# Reading a minibinder interface on a C_GCAxxG_C_C family protein

The target, a C_GCAxxG_C_C family protein or one domain of it: MTHKDKALSLFSQGFHCSQAVLGAFAEELGISDELALSVSGSFGGGMRNGEVCGACTGALMAIGLKYRFTKADDISSKEKNNAVTSEFMRKFKEKNGSFLCRELLGYDLSDPKQQAEAREKCMFTEFCPKMVASAVETAEELMNE

The starting design, a 77-residue minibinder: GESPAEREAREKRARELRAEAMKIFLALKDELAPGASEEKKQEAYARFFKARKKITDDDSFEKVRKEIEEIFEEIFG

Modelled complex:
């Protein structure tokens, strides 16, 4: 099963796009599925504010696990993590036009009425999976280096 | 003069039309610009997002729908 297939499966089960993307990489990054879903759960709906797309934040969590910076004086690891993070966000924006949830969807998911409208218009079944797949593909490109 | 209920209905319709415009734009991008440079795609997105903000009703939606076609013609034609 590819990372994309796993991410889309998780998303179709009702998990947030952040959980879908991080969860797709959990096994190979050495964390349990439960931990991956737990730490990423707060980033759906652009952190509930229509901010950075959950697919992006899920991918950044995977990048953080791959290029760990866990010792404050480890400048080399800090710089590597920064570089991959910046490149991910740049590439995602080039591919999709934005990384803001509210701009990508045209709905502000922090407003429950707009969240219901987005669901009624099938944005979560027809649009958001494209963002999940794009984030997985972009993360794979960068982490396979 | 507009009641709160009438304003809410108008704003909801505008959001629906903007979402429809996004679907149209993405379908055209996938069909007409699959091999285009990232710079051209980003230019198309920038123009589209600006145009989408103009959509407030069915009449403005039809004008922006035509503008989307112009964006693709000018950048990828």
């Amino acid at each position: 099963m590819t990372h994309k297939d796993k991410a889309l499966s998780l998303f179709s089960q009702g998990f947030h796009c952040s959980q879908a993307v991080l969860g797709a990489f959990a096994e190979e990054l050495g964390i349990s599925d439960e931990l991956a879903l737990s730490v990423s759960g707060s980033f759906g709906g652009g952190m509930r504010n229509g901010e950075v797309c959950g697919a992006c934040t899920g991918a950044l969590m995977a990048i953080g696990l791959k290029y760990r910076f866990t010792k404050a004086d480890d400048i080399s690891s800090k710089e590597k993590n920064n570089a991959v993070t910046s490149e991910f966000m740049r590439k995602f924006k080039e591919k999709n036009g934005s990384f803001l949830c509210r701009e990508l969807l045209g709905y502000d998911l922090s407003d429950p009425k707009q969240q219901a409208e987005a669901r009624e218009k099938c944005m979560f079944t027809e649009f958001c999976p494209k963002m999940v797949a794009s984030a997985v593909e972009t993360a794979e490109e960068l982490m396979n280096e | 003069g507009e009641s709160p209920a009438e304003r809410e209905a108008r704003e909801k319709r505008a959001r629906e039309l903007r979402a429809e415009a996004m679907k149209i734009f993405l379908a055209l991008k996938d069909e007409l610009a699959p091999g285009a440079s990232e710079e051209k795609k980003q230019e198309a997105y920038a123009r589209f997002f600006k145009a989408r903000k103009k959509i407030t009703d069915d009449d403005s939606f039809e004008k922006v729908r035509k503008e989307i076609e112009e964006i693709f013609e000018e950048i990828f034609g």

The target site has a charged helical stretch (K113, E117, K121), a partly hydrophobic patch (M123 and F127, bordered by E126 and K130) and loop residues including G97, S98 and Y107. Binder helix 1 faces Y107 and the region from K113 to K130, while helix 2 faces E94 to E103. Residues numbered above 77 belong to the target, and all others named here belong to the binder.

All structures and binding effects described here are computed predictions, not measurements. Each step makes one substitution in the current lead, the best design so far.

## Charged positions and the loop-facing helix

What does E16→Q do on helix 1 of the starting design? It is predicted to destabilize the complex, so the starting design remains the current lead. E16 rests against target K121, close to the negative E120. A neutral amide might be expected to ease that repulsion, yet the variant cannot be placed reliably on the target. The contacts do not explain why.

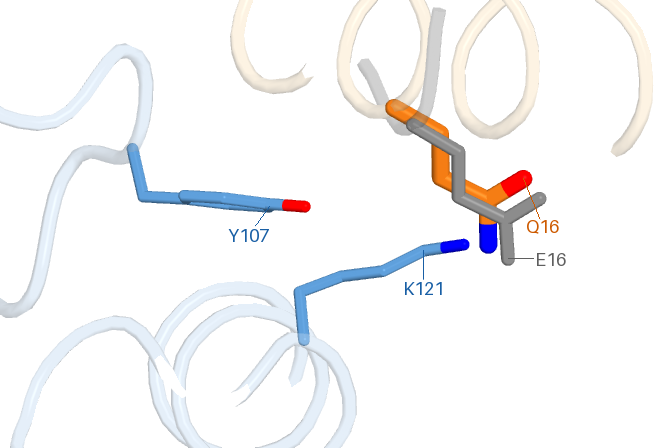
E16→Q near target Y107 and K121, with the old side chain in gray, the new one in orange and target residues in blue. Each close-up shows one of several predicted models, with close polar atoms joined by dashes; the description keeps to bonds found in a majority of the models.

How does Y45→M fare on helix 2? It scores above the starting design and becomes the current lead. The tyrosine spans target K95, N96 and G97, whereas methionine settles against N96. Elsewhere, binder A19 reaches M123, L26 reaches K130, and E38 leaves the like-charged E94, although K12 loses its salt bridge to E120. A slimmer, flexible side chain may let the whole binder seat more comfortably.

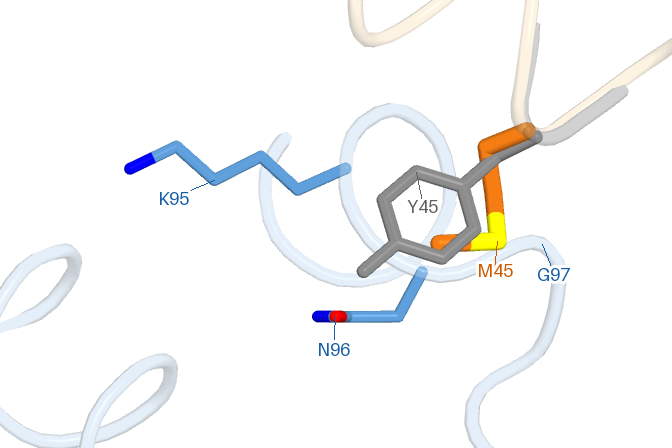
Y45→M beside target K95, N96 and G97, with the old binder laid onto the new pose.

What follows from R52→M, farther along helix 2? The substitution is predicted to be severely damaging, and R52 stays. Arginine donates a hydrogen bond to the backbone of target E103, which a methionine side chain cannot do. The variant has no dependable docked arrangement, suggesting that this bond helps anchor helix 2.

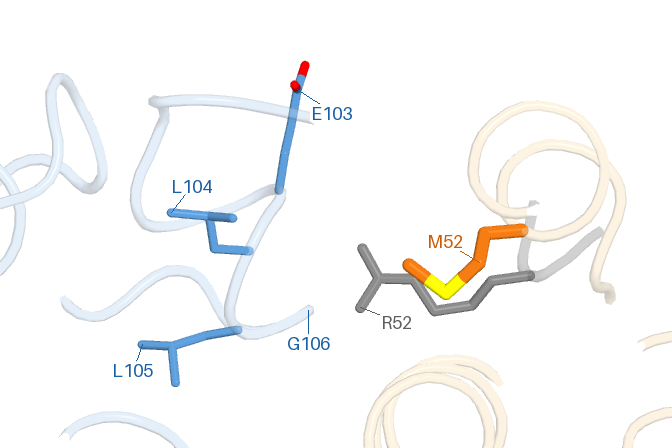
R52→M next to target E103, L104, L105 and G106.

What happens when K12→E reverses a charge on helix 1? The variant is less likely to bind, by the model, and is set aside. K12 lies against target E117, so glutamate brings like charges together. It gains a salt bridge to K113, and binder E16 gains one to K121, but these apparently fail to offset the repulsion and the lost contact between A19 and M123.

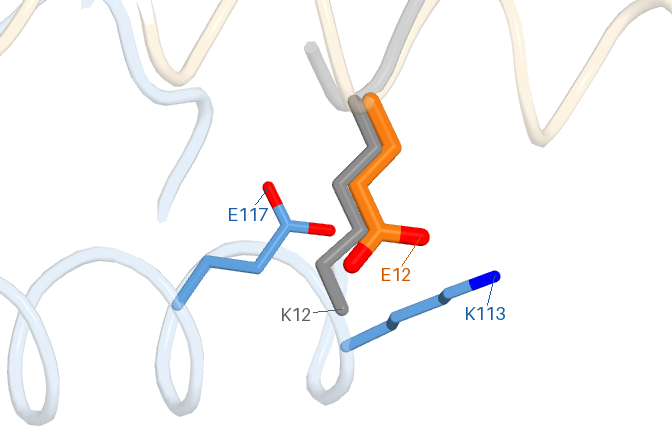
K12→E with target K113 and E117.

## Along helix 1, from target K130 to Y107

How does D30→L compare with the current lead? It scores below it, so aspartate is kept. D30 forms a salt bridge with target K130, while leucine finds no lasting partner. The substitution seems to give up a charge pair without burying any hydrophobic surface in return.

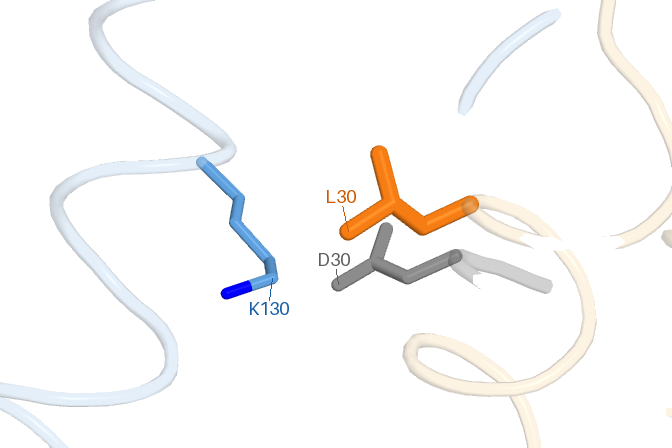
D30→L near target K130.

What is the effect of K23→E? It is predicted to destabilize the complex greatly and is dropped. K23 makes a salt bridge with target E126 and a hydrogen bond to the backbone of K121. Glutamate can supply neither and would probably repel E126, which may be why the variant has no trustworthy placement.

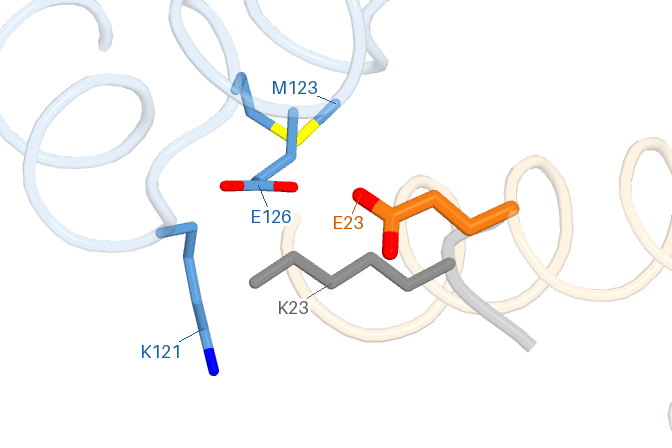
K23→E among target K121, M123 and E126.

Where does L26→Q rank? It is predicted to be advantageous and joins M45 in the current lead. Glutamine touches target F127 and K130 just as leucine does. Meanwhile, binder E20 gains a salt bridge with K121, and K23 comes against M123. An amide may suit this boundary between an aromatic ring and a charged side chain, though the visible gains lie elsewhere along the helix.

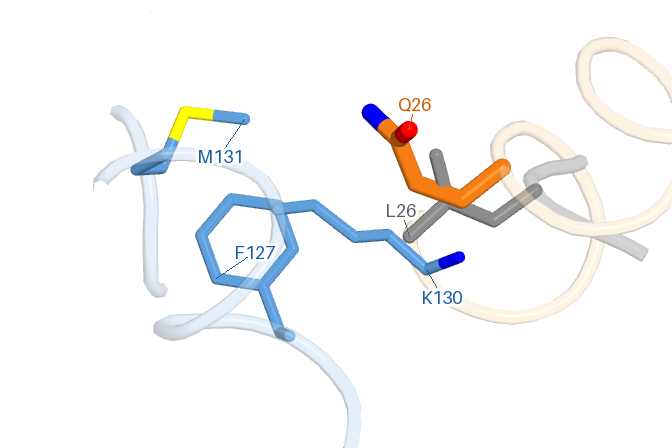
L26→Q beside target F127, K130 and M131.

What does the model make of R15→K? It rates the variant less likely to bind, and arginine remains. Both side chains lie along target Y107 and Q114, but only arginine forms the salt bridge to E117. Its longer reach and broad guanidinium group probably matter beyond the positive charge alone.

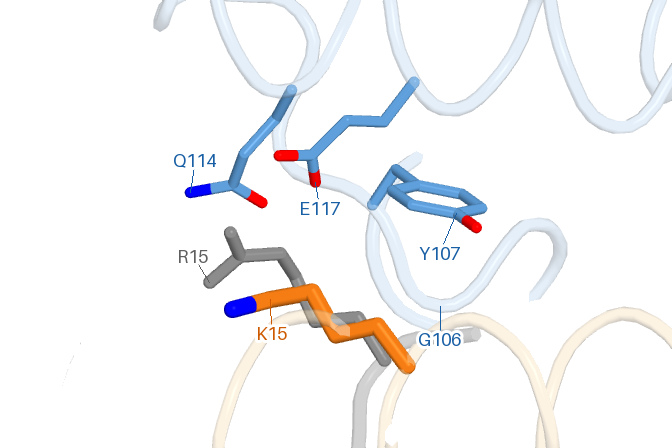
R15→K with target G106, Y107, Q114 and E117.

What comes of placing an aromatic ring on helix 1 with K23→W? This step scores below the current lead and is not carried forward. Tryptophan keeps a hydrogen bond to the backbone of target K121, still touches M123 and E126, and reaches F127. However, the E126 salt bridge goes, and binder A19 and E20 lose their close fit against M123 and K121, respectively. The bulky ring may hold its neighbours away.

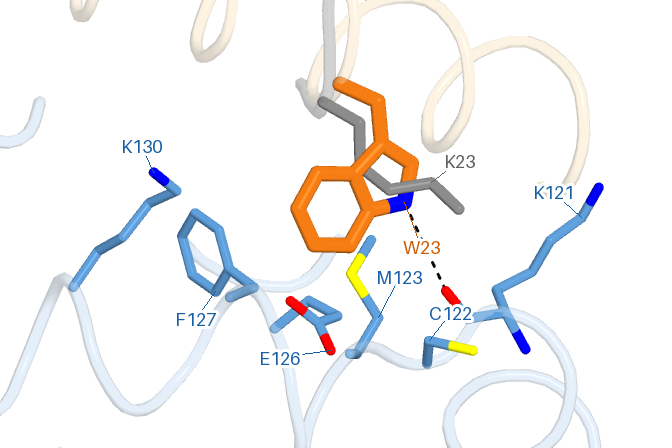
K23→W amid target K121, M123, E126, F127 and K130.

## The target's loops and their helical borders

How does the complex respond to Q42→L on helix 2? The predicted damage is large, so Q42 is retained. Glutamine sits against target E94, and with leucine the model cannot settle on a convincing complex. A purely hydrocarbon side chain is plausibly a poor neighbour for that carboxylate because it offers no hydrogen bond.

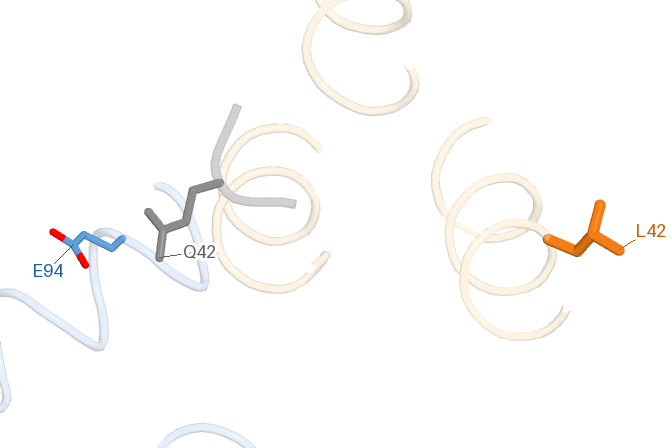
Q42→L near target E94, with the variant laid onto the earlier design's pose.

What does R15→P do to the design? It makes binding far less likely, by the model, and is discarded. Arginine's contacts with target Y107, Q114 and E117 give way to an uncertain placement of the binder. Proline cannot reach as far and lacks the backbone NH that a helix uses, so it may also distort helix 1.

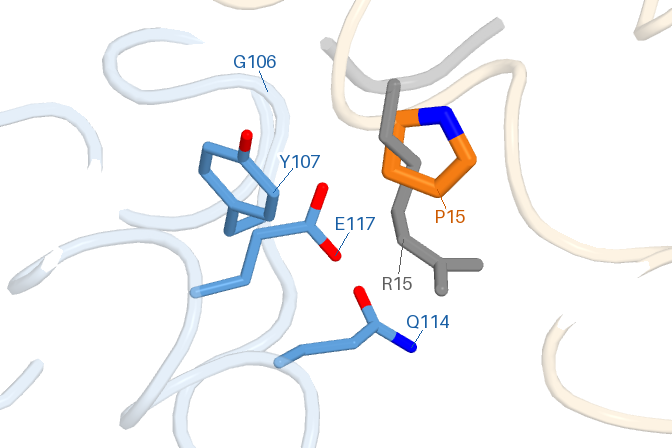
R15→P facing target G106, Y107, Q114 and E117.

What is the outcome of F49→S on helix 2? It is predicted to destabilize the complex, leaving the current lead unchanged. Phenylalanine covers target G97 and S98, whereas serine only grazes G97. Binder R52 gains hydrogen bonds to the backbone of L104 and L105, but K29 loses its bond to the K95 backbone. Glycine leaves the loop's main chain accessible, and a broad ring probably covers it better.

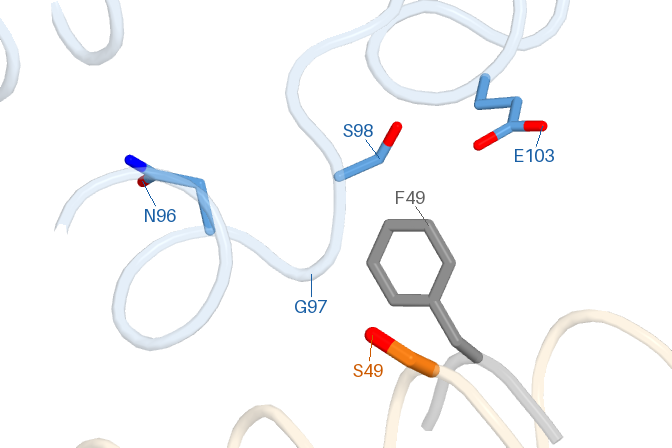
F49→S beside target N96, G97, S98 and E103.

With Q26 now present, how does M45→Y fare? It scores below the current lead, so methionine stays, in agreement with the earlier comparison. Tyrosine adds target K95 to methionine's contacts with N96 and G97. Yet binder E38 again approaches the like-charged E94, and K29 loses its hydrogen bond to the K95 backbone. The ring's wider reach appears to carry a cost for other residues.

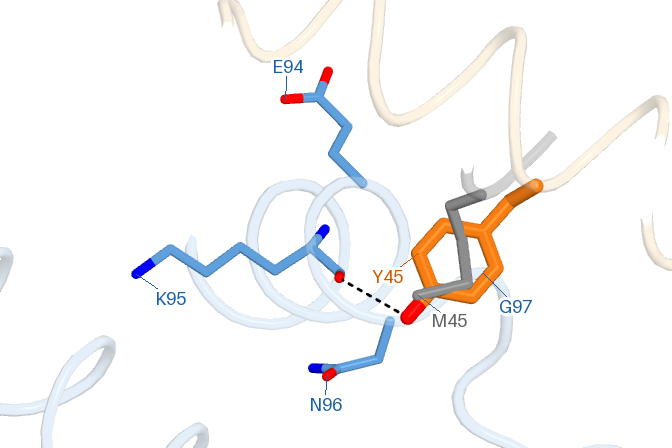
M45→Y with target E94, K95, N96 and G97.

What happens with A19→L on helix 1? It is predicted to be highly damaging and is not adopted. Alanine nestles against target Y107 and M123, while leucine leaves Y107 and meets K121 and M123. Target K121 then loses both its salt bridge with E20 and its backbone hydrogen bond with K23. The space probably fits only a small side chain.

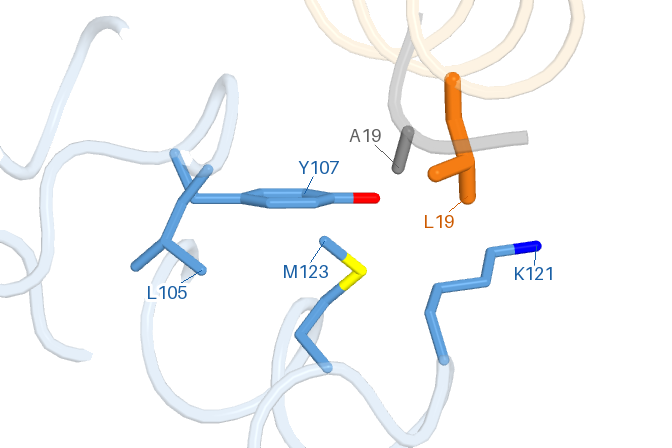
A19→L among target L105, Y107, K121 and M123.

How does M22→L, an exchange of hydrophobic residues on helix 1, turn out? By the model, binding becomes less likely, and M22 is kept. Methionine touches target L104 and F127, whereas leucine touches M123 and F127. Binder A19 and K23 lose contact with M123, and E20 fits less closely against K121. The branched side chain may crowd a spot that flexible methionine threads past.

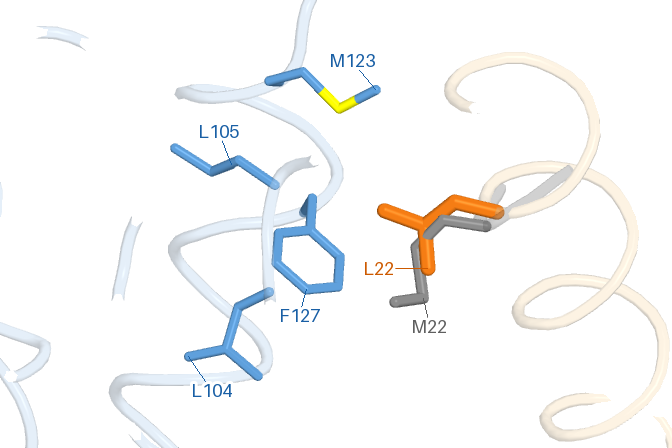
M22→L with target L104, L105, M123 and F127.

What does Q42→Y bring to helix 2? It is predicted to be tolerated, ranking about level with the current lead, which keeps Q42. Tyrosine preserves the contact with target E94 and extends to K95, which binder M45 now touches too. Unlike leucine, glutamine and tyrosine both carry a polar group, which may explain why either suits this position.

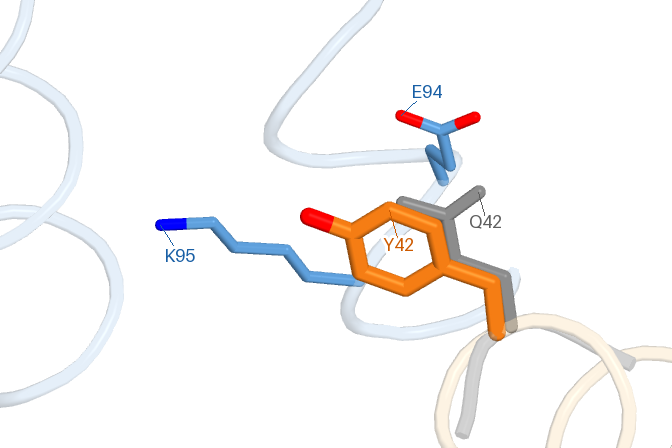
Q42→Y beside target E94 and K95.

Where does M45→E place the design? It scores far below the current lead and is set aside. Methionine lies over target N96 and G97, while glutamate shifts to K95 and N96. On the other helix, E20 loses its salt bridge to K121. Glutamate forms no salt bridge with K95, so the cost of partly removing its charge from water probably goes unpaid.

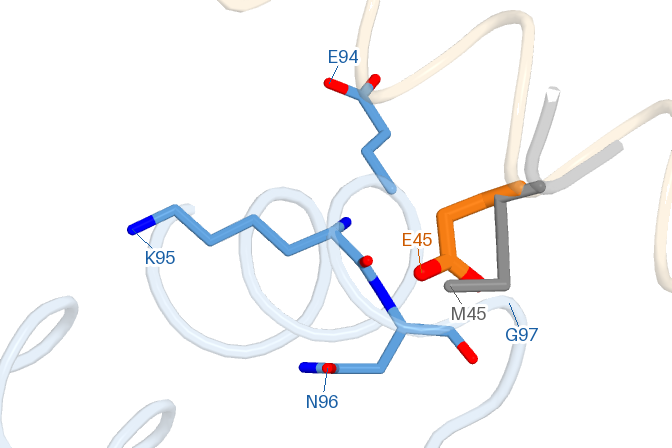
M45→E near target E94, K95, N96 and G97.

## Helix 1 opposite target M123 and E117

What results from K23→L? It is predicted to stabilize the complex and enters the current lead. Leucine gives up the salt bridge to target E126 and the hydrogen bond to the K121 backbone, but stays against M123 and E126, while binder A19 gains contact with K121. Positive charge thus appears dispensable here. A medium-sized hydrophobic residue may suit M123 while avoiding glutamate's repulsion and tryptophan's bulk.

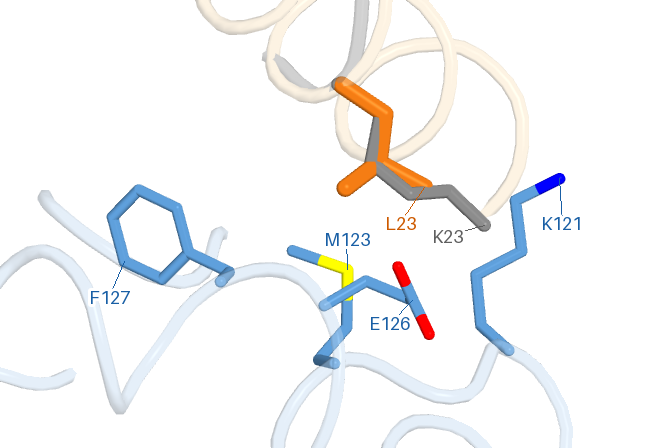
K23→L among target K121, M123, E126 and F127.

How does K12→R compare? It scores about the same as the current lead, so lysine stays. Either side chain rests against target E117, with no contact changes elsewhere. Alongside the glutamate result, this suggests that charge matters more than exact shape at position 12.

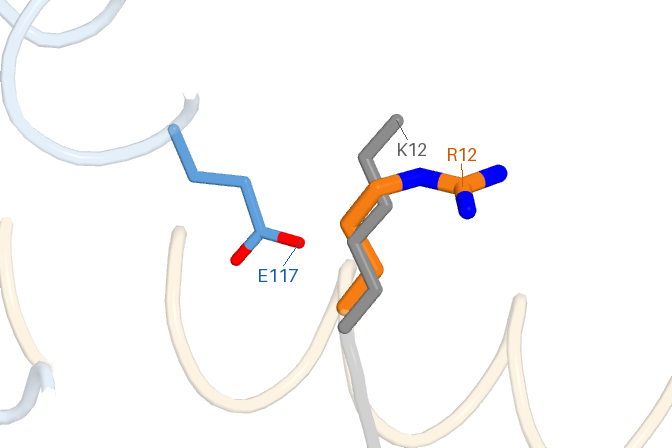
K12→R beside target E117.

## The whole interface

The best design overall carries K23→L + L26→Q + Y45→M and is far more likely to bind than the starting design, by the model, with a confidently predicted interface.

Its sequence: GESPAEREAREKRARELRAEAMLIFQALKDELAPGASEEKKQEAMARFFKARKKITDDDSFEKVRKEIEEIFEEIFG

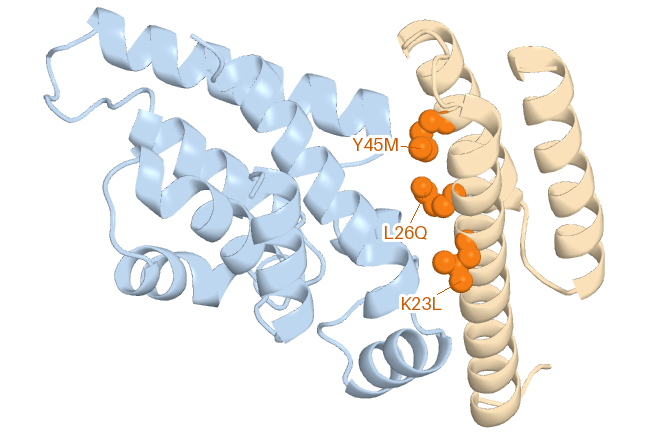
The whole final complex, with the target in pale blue, the binder in pale orange and the substituted side chains L23, Q26 and M45 as orange spheres.

Toward the ends of helix 1, the predictions favor charges that complement the target. They prefer lysine or arginine at binder position 12 near E117, arginine at 15 to span Y107, Q114 and E117, and aspartate at 30 for K130. Glutamate is also preferred to glutamine at 16, beside K121.

In the middle of that helix, they favor carefully sized side chains: a small alanine at 19 against Y107 and M123, a flexible methionine at 22 against F127, a leucine at 23 against M123, and a polar glutamine at 26 beside F127 and K130.

On helix 2, they favor glutamine or tyrosine at 42 next to E94, methionine at 45 and phenylalanine at 49 over the G97 loop, and arginine at 52 to hydrogen-bond with the E103 backbone.

The choices most strongly disfavored are glutamate at 23 or 45, proline at 15, leucine's extra bulk at 19, and the loss of polar groups through leucine at 42 or methionine at 52. Large rings at 23 and 45 are predicted to cost less, but are also best avoided, even though they touch more of the target.